Student: How does the starting design sit on its target, the single-stranded DNA-binding protein SsbB from Eubacteriales?
The target sequence, possibly a single domain: MLNEVILVGRLVDDPLTIKKPPESITLETIRGYKNGDGRYDSDFLEVKLWRGVSQTLMNQAHQGSLVTIKGRLEQHAANMEIIAEKVSLLDPYIR
The starting design, an 88-residue minibinder: GELSAEELADDLFEAVEKTVIALAERPENTPIRDRLRTRTERSTWIVDLVRDDPDDPAVEVTLRREGSDRPFDATIFSGGGVAAIVVQ

Co-folded model of the target and the binder:
Amino acid sequence: MLNEVILVGRLVDDPLTIKKPPESITLETIRGYKNGDGRYDSDFLEVKLWRGVSQTLMNQAHQGSLVTIKGRLEQHAANMEIIAEKVSLLDPYIR
Amino acid sequence: GELSAEELADDLFEAVEKTVIALAERPENTPIRDRLRTRTERSTWIVDLVRDDPDDPAVEVTLRREGSDRPFDATIFSGGGVAAIVVQ
């Protein structure tokens, strides 16, 4: 069965102020449709980081870095969590 | 050939990443109407890109594996905005 999440968003967290390594990050992702005011709303999504992923991300990223995530949804107790399995930083291509 | 769900997801992820990179290289505030052929590990993807209003940061993206009828739609934001992708 397919259980895949693909996200592109900007890192809300500041790697310089986060305790290392974090278990999760927050990504700002923009909705792909306009609201009633003609603007695009954002979601601020918590993404749990798979083992090893957080260290690499924090070493290379800055606040606002463009991050792409491939992962899955997992239910833990009453919560639905986004679990990142692959993370890419695309910020060098976007200033 | 047919891909498993996991293989398709991996391949789509690669196609999306390459599309984001290609869009990042374009000038801000320009209209876009293009078709790209993007090679991934397993497939060639046909990617249609549309932004008619140059002041709108959103680029509408349709990704399709060559030979497949199944499109995936995304919106990628460029030109100073945060890039986001909605995959259906």

Tutor: Its first helix lies across the target's strands, with Phe13 against target Ile6 and its neighbors. The binder's Asp56, Ala58 and Phe77 gather around Tyr40 in a target loop. The structures and binding effects here, however believable, are computed rather than measured.

Student: What about the mutations D10I and F77W? Asp10 forms salt bridges with target Lys70 and Lys86, and Phe77 rests on target Ile30, Arg31, Gly32 and Tyr40.

Tutor: The calculation disfavors this variant and finds no reliable placement for it. Lost charge pairing or an oversized ring could be responsible.

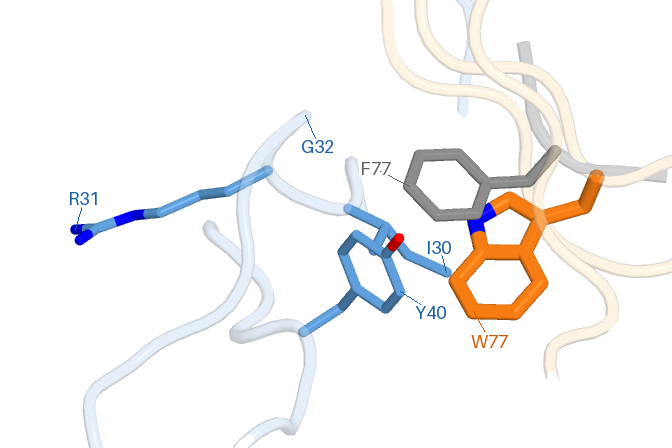
F77W near target Ile30, Arg31, Gly32 and Tyr40, with the old side chain gray, the new one orange and target residues blue. The close-ups each come from a single predicted structure, whose polar contacts are dashed; the text counts only contacts that most of the models share.

Student: And F77K with D56G? Asp56 pairs with target Lys34, and both hydrogen-bonds to and packs against target Tyr40.

Tutor: That is disfavored too, with the binding mode uncertain. Both mutations remove side chains that meet target Tyr40, so that patch may lose its hold.

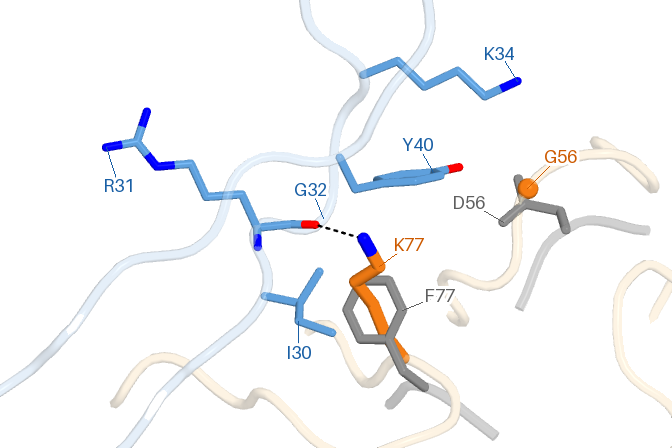
F77K and D56G beside target Ile30, Lys34 and Tyr40.

Student: How do D10E, V20F and I21Y fare together? Asp10 has its lysine partners, Val20 touches target Leu90, and Ile21 touches target Leu90 and Tyr93.

Tutor: They are disfavored, and no dependable pose emerges. Two new rings might crowd the helix face, though this variant cannot single out a cause.

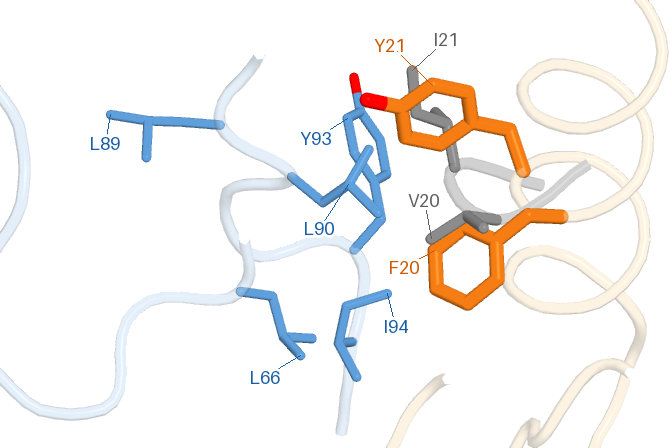
V20F and I21Y near target Leu66, Leu90 and Tyr93.

Student: What if D10E alone replaces the aspartate bridging those lysines?

Tutor: The calculation sees little difference, so the starting design remains the working design. Glu10 packs against target Lys70 without the salt bridges. That tolerance suggests the aromatic mutations were the trouble in the previous variant.

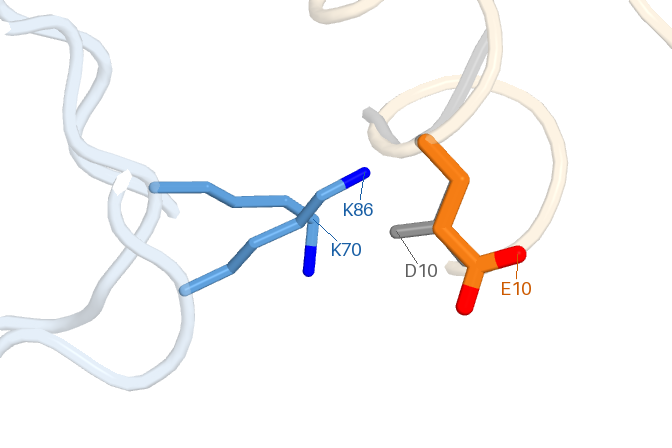
D10E beside target Lys70 and Lys86.

Student: What happens with E17I and I76L? Glu17 hydrogen-bonds to target Thr68 and Ser88, while Ile76 has no lasting target contact.

Tutor: This pair is favored and becomes the working design. Ile17 packs on the same two residues, and Leu76 still lacks a steady partner. Elsewhere, binder Val16 reaches target Ile6, and the backbones of binder Gly79 and Ile85 hydrogen-bond to target Arg10 and Ile6, respectively. The binder may settle more snugly, but neither mutation can take sole credit.

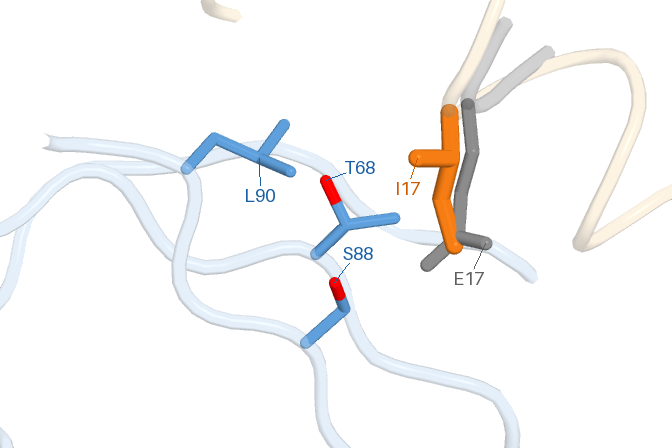
E17I near target Thr68, Ser88 and Leu90.

Student: And V82G? In the working design, this loop valine leans on target Val8.

Tutor: The calculation favors it, and it is carried forward. Gly82 makes a backbone-to-backbone hydrogen bond with target Val8, and binder Asp10 gains packing on target Lys70. Glycine's small size and flexibility probably let the loop approach the target strand closely enough to pair.

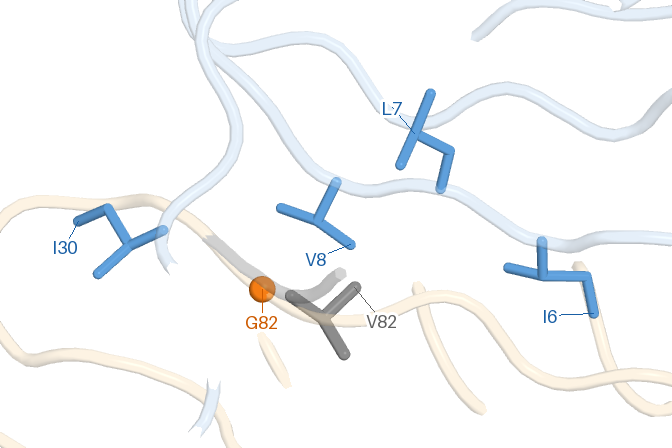
V82G beside target Ile6, Leu7, Val8 and Ile30.

Student: What does F77Y do? Phe77 now sits against target Ile30, Arg31 and Tyr40.

Tutor: It comes out disfavored. Tyr77 keeps target Ile30 and Tyr40, but trades packing on Arg31 for a hydrogen bond to its backbone. That bond may not repay the cost of taking a hydroxyl out of water.

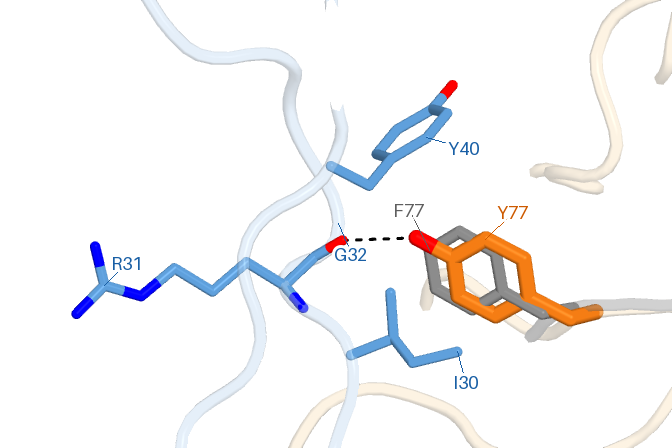
F77Y among target Ile30, Arg31, Gly32 and Tyr40.

Student: How about V87Q? Val87 packs on target Glu4, and their backbones hydrogen-bond.

Tutor: The result is essentially level, so valine stays. Gln87 keeps the backbone bond and packs on target Leu2 instead, while binder Asp10 loses its packing on target Lys70. The backbone seems to matter more here than the side chain.

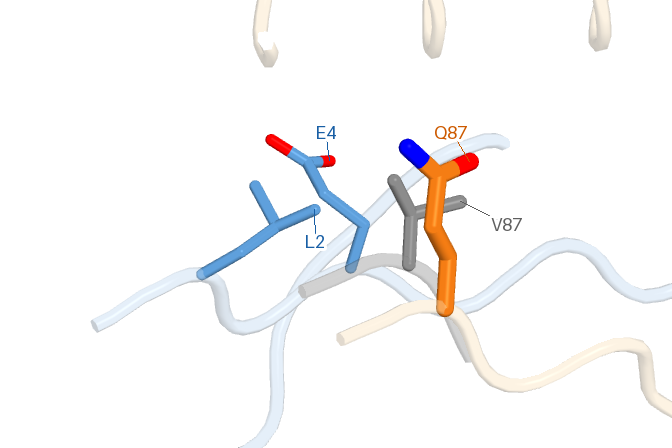
V87Q near target Leu2 and Glu4.

Student: Ala9 also touches target Glu4. What comes of A9R?

Tutor: The calculation is indifferent, and alanine remains. Arg9 adds a salt bridge to Glu4, but binder Asp10 and Phe13 lose packing on target Lys70 and Val87, respectively. The gain and losses may cancel, and exposed salt bridges are often worth little.

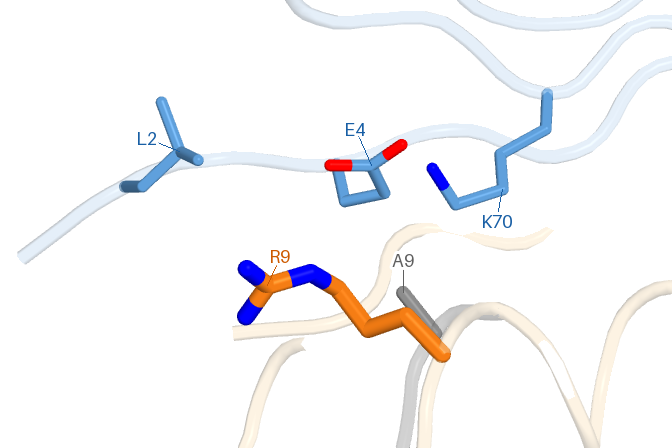
A9R near target Leu2, Glu4 and Lys70.

Student: And V20I with E60V? Val20 contacts target Val8 and Leu90, while Glu60 only grazes target Gly32.

Tutor: Neither favored nor disfavored, they are left behind. Ile20 keeps both partners, Val60 has no persistent contact, and binder Val16 slips off target Ile6. The larger side chain at 20 apparently finds little more to grip.

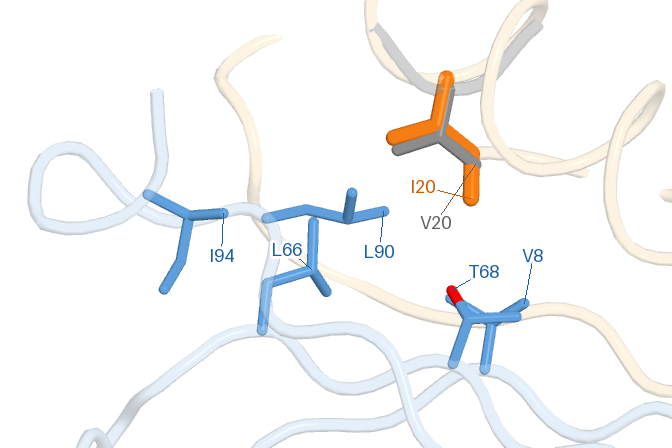
V20I near target Val8, Leu66 and Leu90.

Student: What about A58G, G80R and G81I? Ala58 packs on target Tyr40. Both glycines brush target Ile30 and Leu66, with Gly80 also near target Arg10 and Gly81 near target Val8.

Tutor: The calculation disfavors the trio. Gly58 hardly reaches Tyr40, and Arg80 and Ile81 only skim the target. Binder Thr75 gains a hydrogen bond to the backbone of target Gly32, but binder Asp10 and Phe13 shed some packing. Losing the alanine's methyl group or stiffening the loop could each cost something.

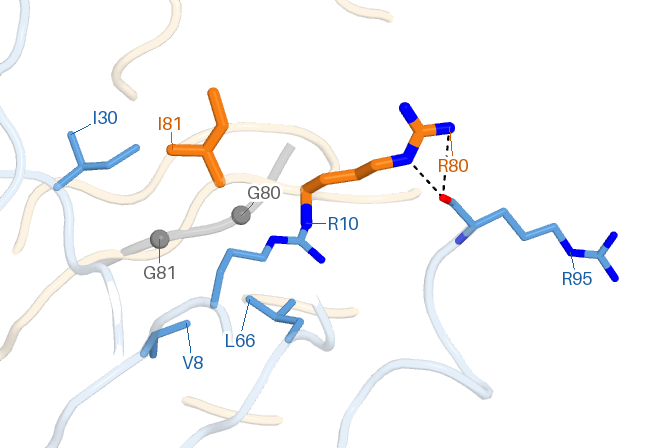
G80R and G81I near target Val8, Arg10, Ile30 and Leu66.

Student: How do I17E, A24M and I85L do? Ile17 packs on target Thr68 and Ser88, Ala24 touches target Ile94, and Ile85 pairs its backbone with target Ile6.

Tutor: Together they are favored, giving a new working design. The restored Glu17 hydrogen-bonds to and packs on target Ser88, Met24 reaches target Leu66, and Leu85 keeps the backbone bond. Methionine's long nonpolar reach may help, though no mutation is isolated. Evidently a favored design does not need isoleucine at 17.

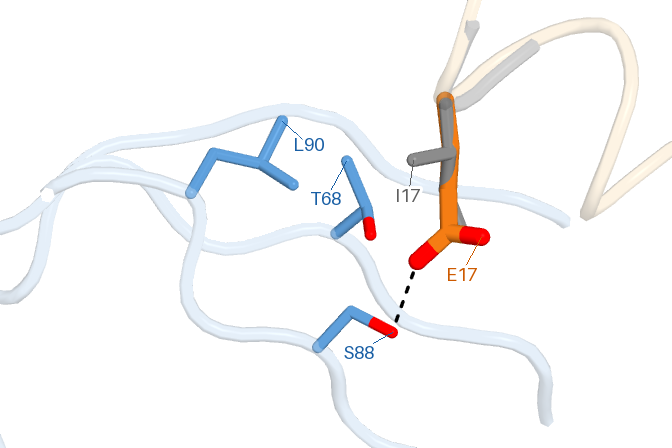
I17E beside target Thr68, Ser88 and Leu90.

Student: And V87I, where binder Val87 holds its backbone bond to target Glu4?

Tutor: Little changes in the calculation, and valine is retained. Ile87 has only glancing contact with target Leu2 and Glu4, and the backbone bond is no longer evident. So even that bond may contribute little at this edge.

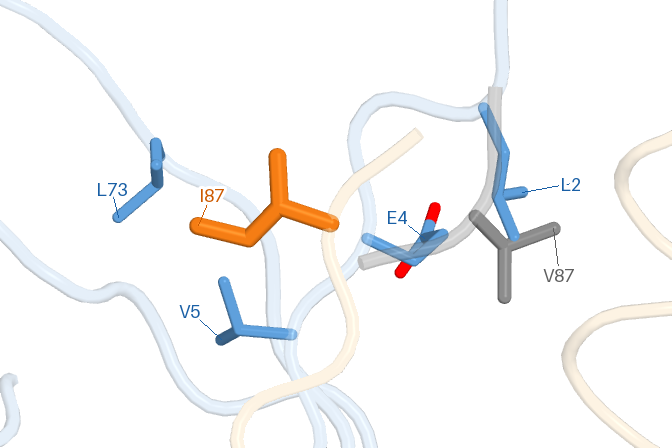
V87I near target Leu2, Glu4 and Val5, with the old binder laid onto the new pose.

Student: What happens with F13I and F77I? Phe13 touches target Ile6, Thr68, Ile69, Lys70 and Lys86, and Phe77 touches target Ile30, Arg31 and Tyr40.

Tutor: This variant is strongly disfavored. Ile13 retains only target Ile6 and Lys70, and Ile77 loses target Arg31. Binder Glu17 gains a hydrogen bond to target Thr68, but binder Val16, Leu76 and Gly79 lose contacts. Isoleucine probably cannot cover what a flat ring covers, although the two sites' shares are unknown.

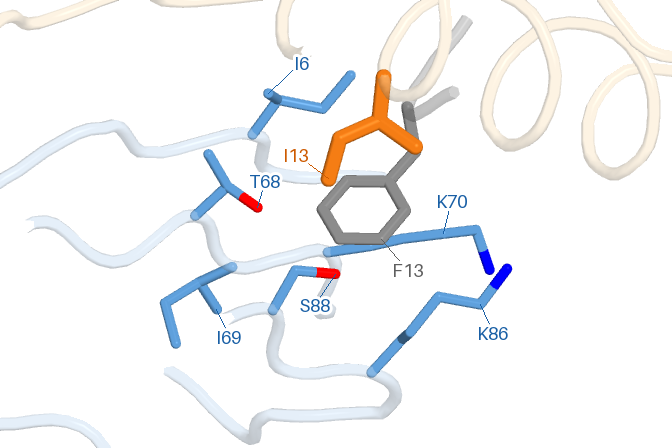
F13I among target Ile6, Thr68, Ile69, Lys70 and Lys86.

Student: How about D56L with A83N? Asp56 engages target Lys34 and Tyr40, while Ala83 lightly touches target Ile6, Val8 and Ile30.

Tutor: The calculation disfavors them by a wide margin. Leu56 packs on target Tyr40 but cannot make the salt bridge or hydrogen bond. Binder Asp53 takes those over, yet binder Pro57 loses contact with Tyr40. Asn83 only brushes target Leu7, Val8 and Ile30. A rearranged acidic loop, or a polar amide beside nonpolar residues, could explain the drop.

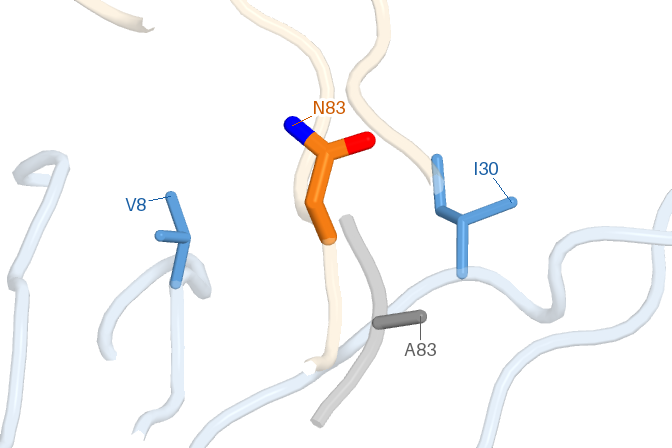
A83N beside target Val8 and Ile30.

Student: And F13Q with L76Y? Phe13 fills its patch around target Ile6, and Leu76 now packs on target Val8.

Tutor: They are heavily disfavored, with no trustworthy arrangement of the complex. Glutamine likely replaces the ring's nonpolar surface poorly, and tyrosine may crowd position 76. Either could suffice.

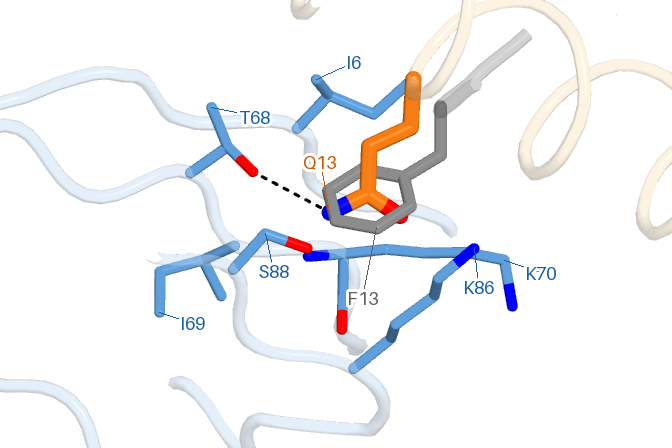
F13Q among target Ile6, Thr68, Lys70 and Lys86.

Student: What does A84Y do? Ala84 makes only faint contact with target Ile6 and Leu7.

Tutor: It is disfavored by the calculation. Tyr84 packs on target Leu7, Thr29, Asp43 and Leu45 and hydrogen-bonds to Asp43, while binder Ala83 gains a backbone bond with target Val8. These added contacts do not explain the result.

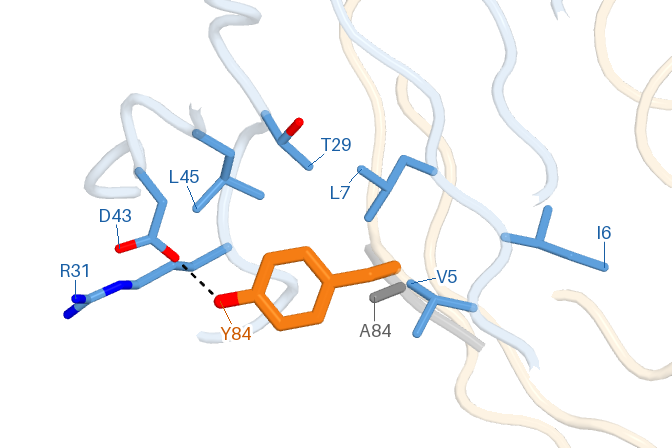
A84Y near target Leu7, Thr29, Asp43 and Leu45.

Student: Which design is best overall?

Tutor: The working design reached with I17E, A24M and I85L. It is strongly favored over the start and has a confidently predicted interface. With position 17 back to glutamate, its net mutations are A24M, I76L, V82G and I85L.
Its sequence: GELSAEELADDLFEAVEKTVIALMERPENTPIRDRLRTRTERSTWIVDLVRDDPDDPAVEVTLRREGSDRPFDATLFSGGGGAALVVQ

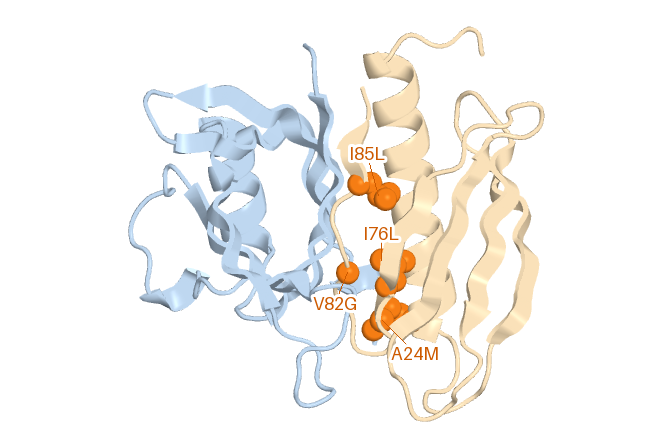
The final complex, with the target pale blue, the binder pale orange and side chains that differ from the start as orange spheres.

Student: So what does this target want from a binder?

Tutor: The predictions favor a largely nonpolar helix face, with Leu12, Phe13 and Val16 on target Ile6, Val20 and Ile21 on target Leu90, and Met24 on target Leu66. Keep phenylalanine at 13, although its replacements always came with other mutations. Position 17 accepts glutamate or isoleucine, and an acidic residue suits position 10, near target Lys70 and Lys86.

At target Tyr40, they favor Phe77, with Ala58 alongside and Asp56 reaching target Lys34. Along the target strand carrying Ile6 and Val8, they favor backbone pairing through Gly82 and Leu85, with small residues in the binder's loop from 80 to 84.

Avoid tyrosine at 77 or 84, each disfavored on its own despite a new hydrogen bond. Be wary, on less direct evidence, of other replacements at 77 and of rings at 20, 21 and 76. The mutations at 9 and 87 bring no predicted gain. Close backbone fit and well-seated phenylalanines appear to matter more than extra contacts.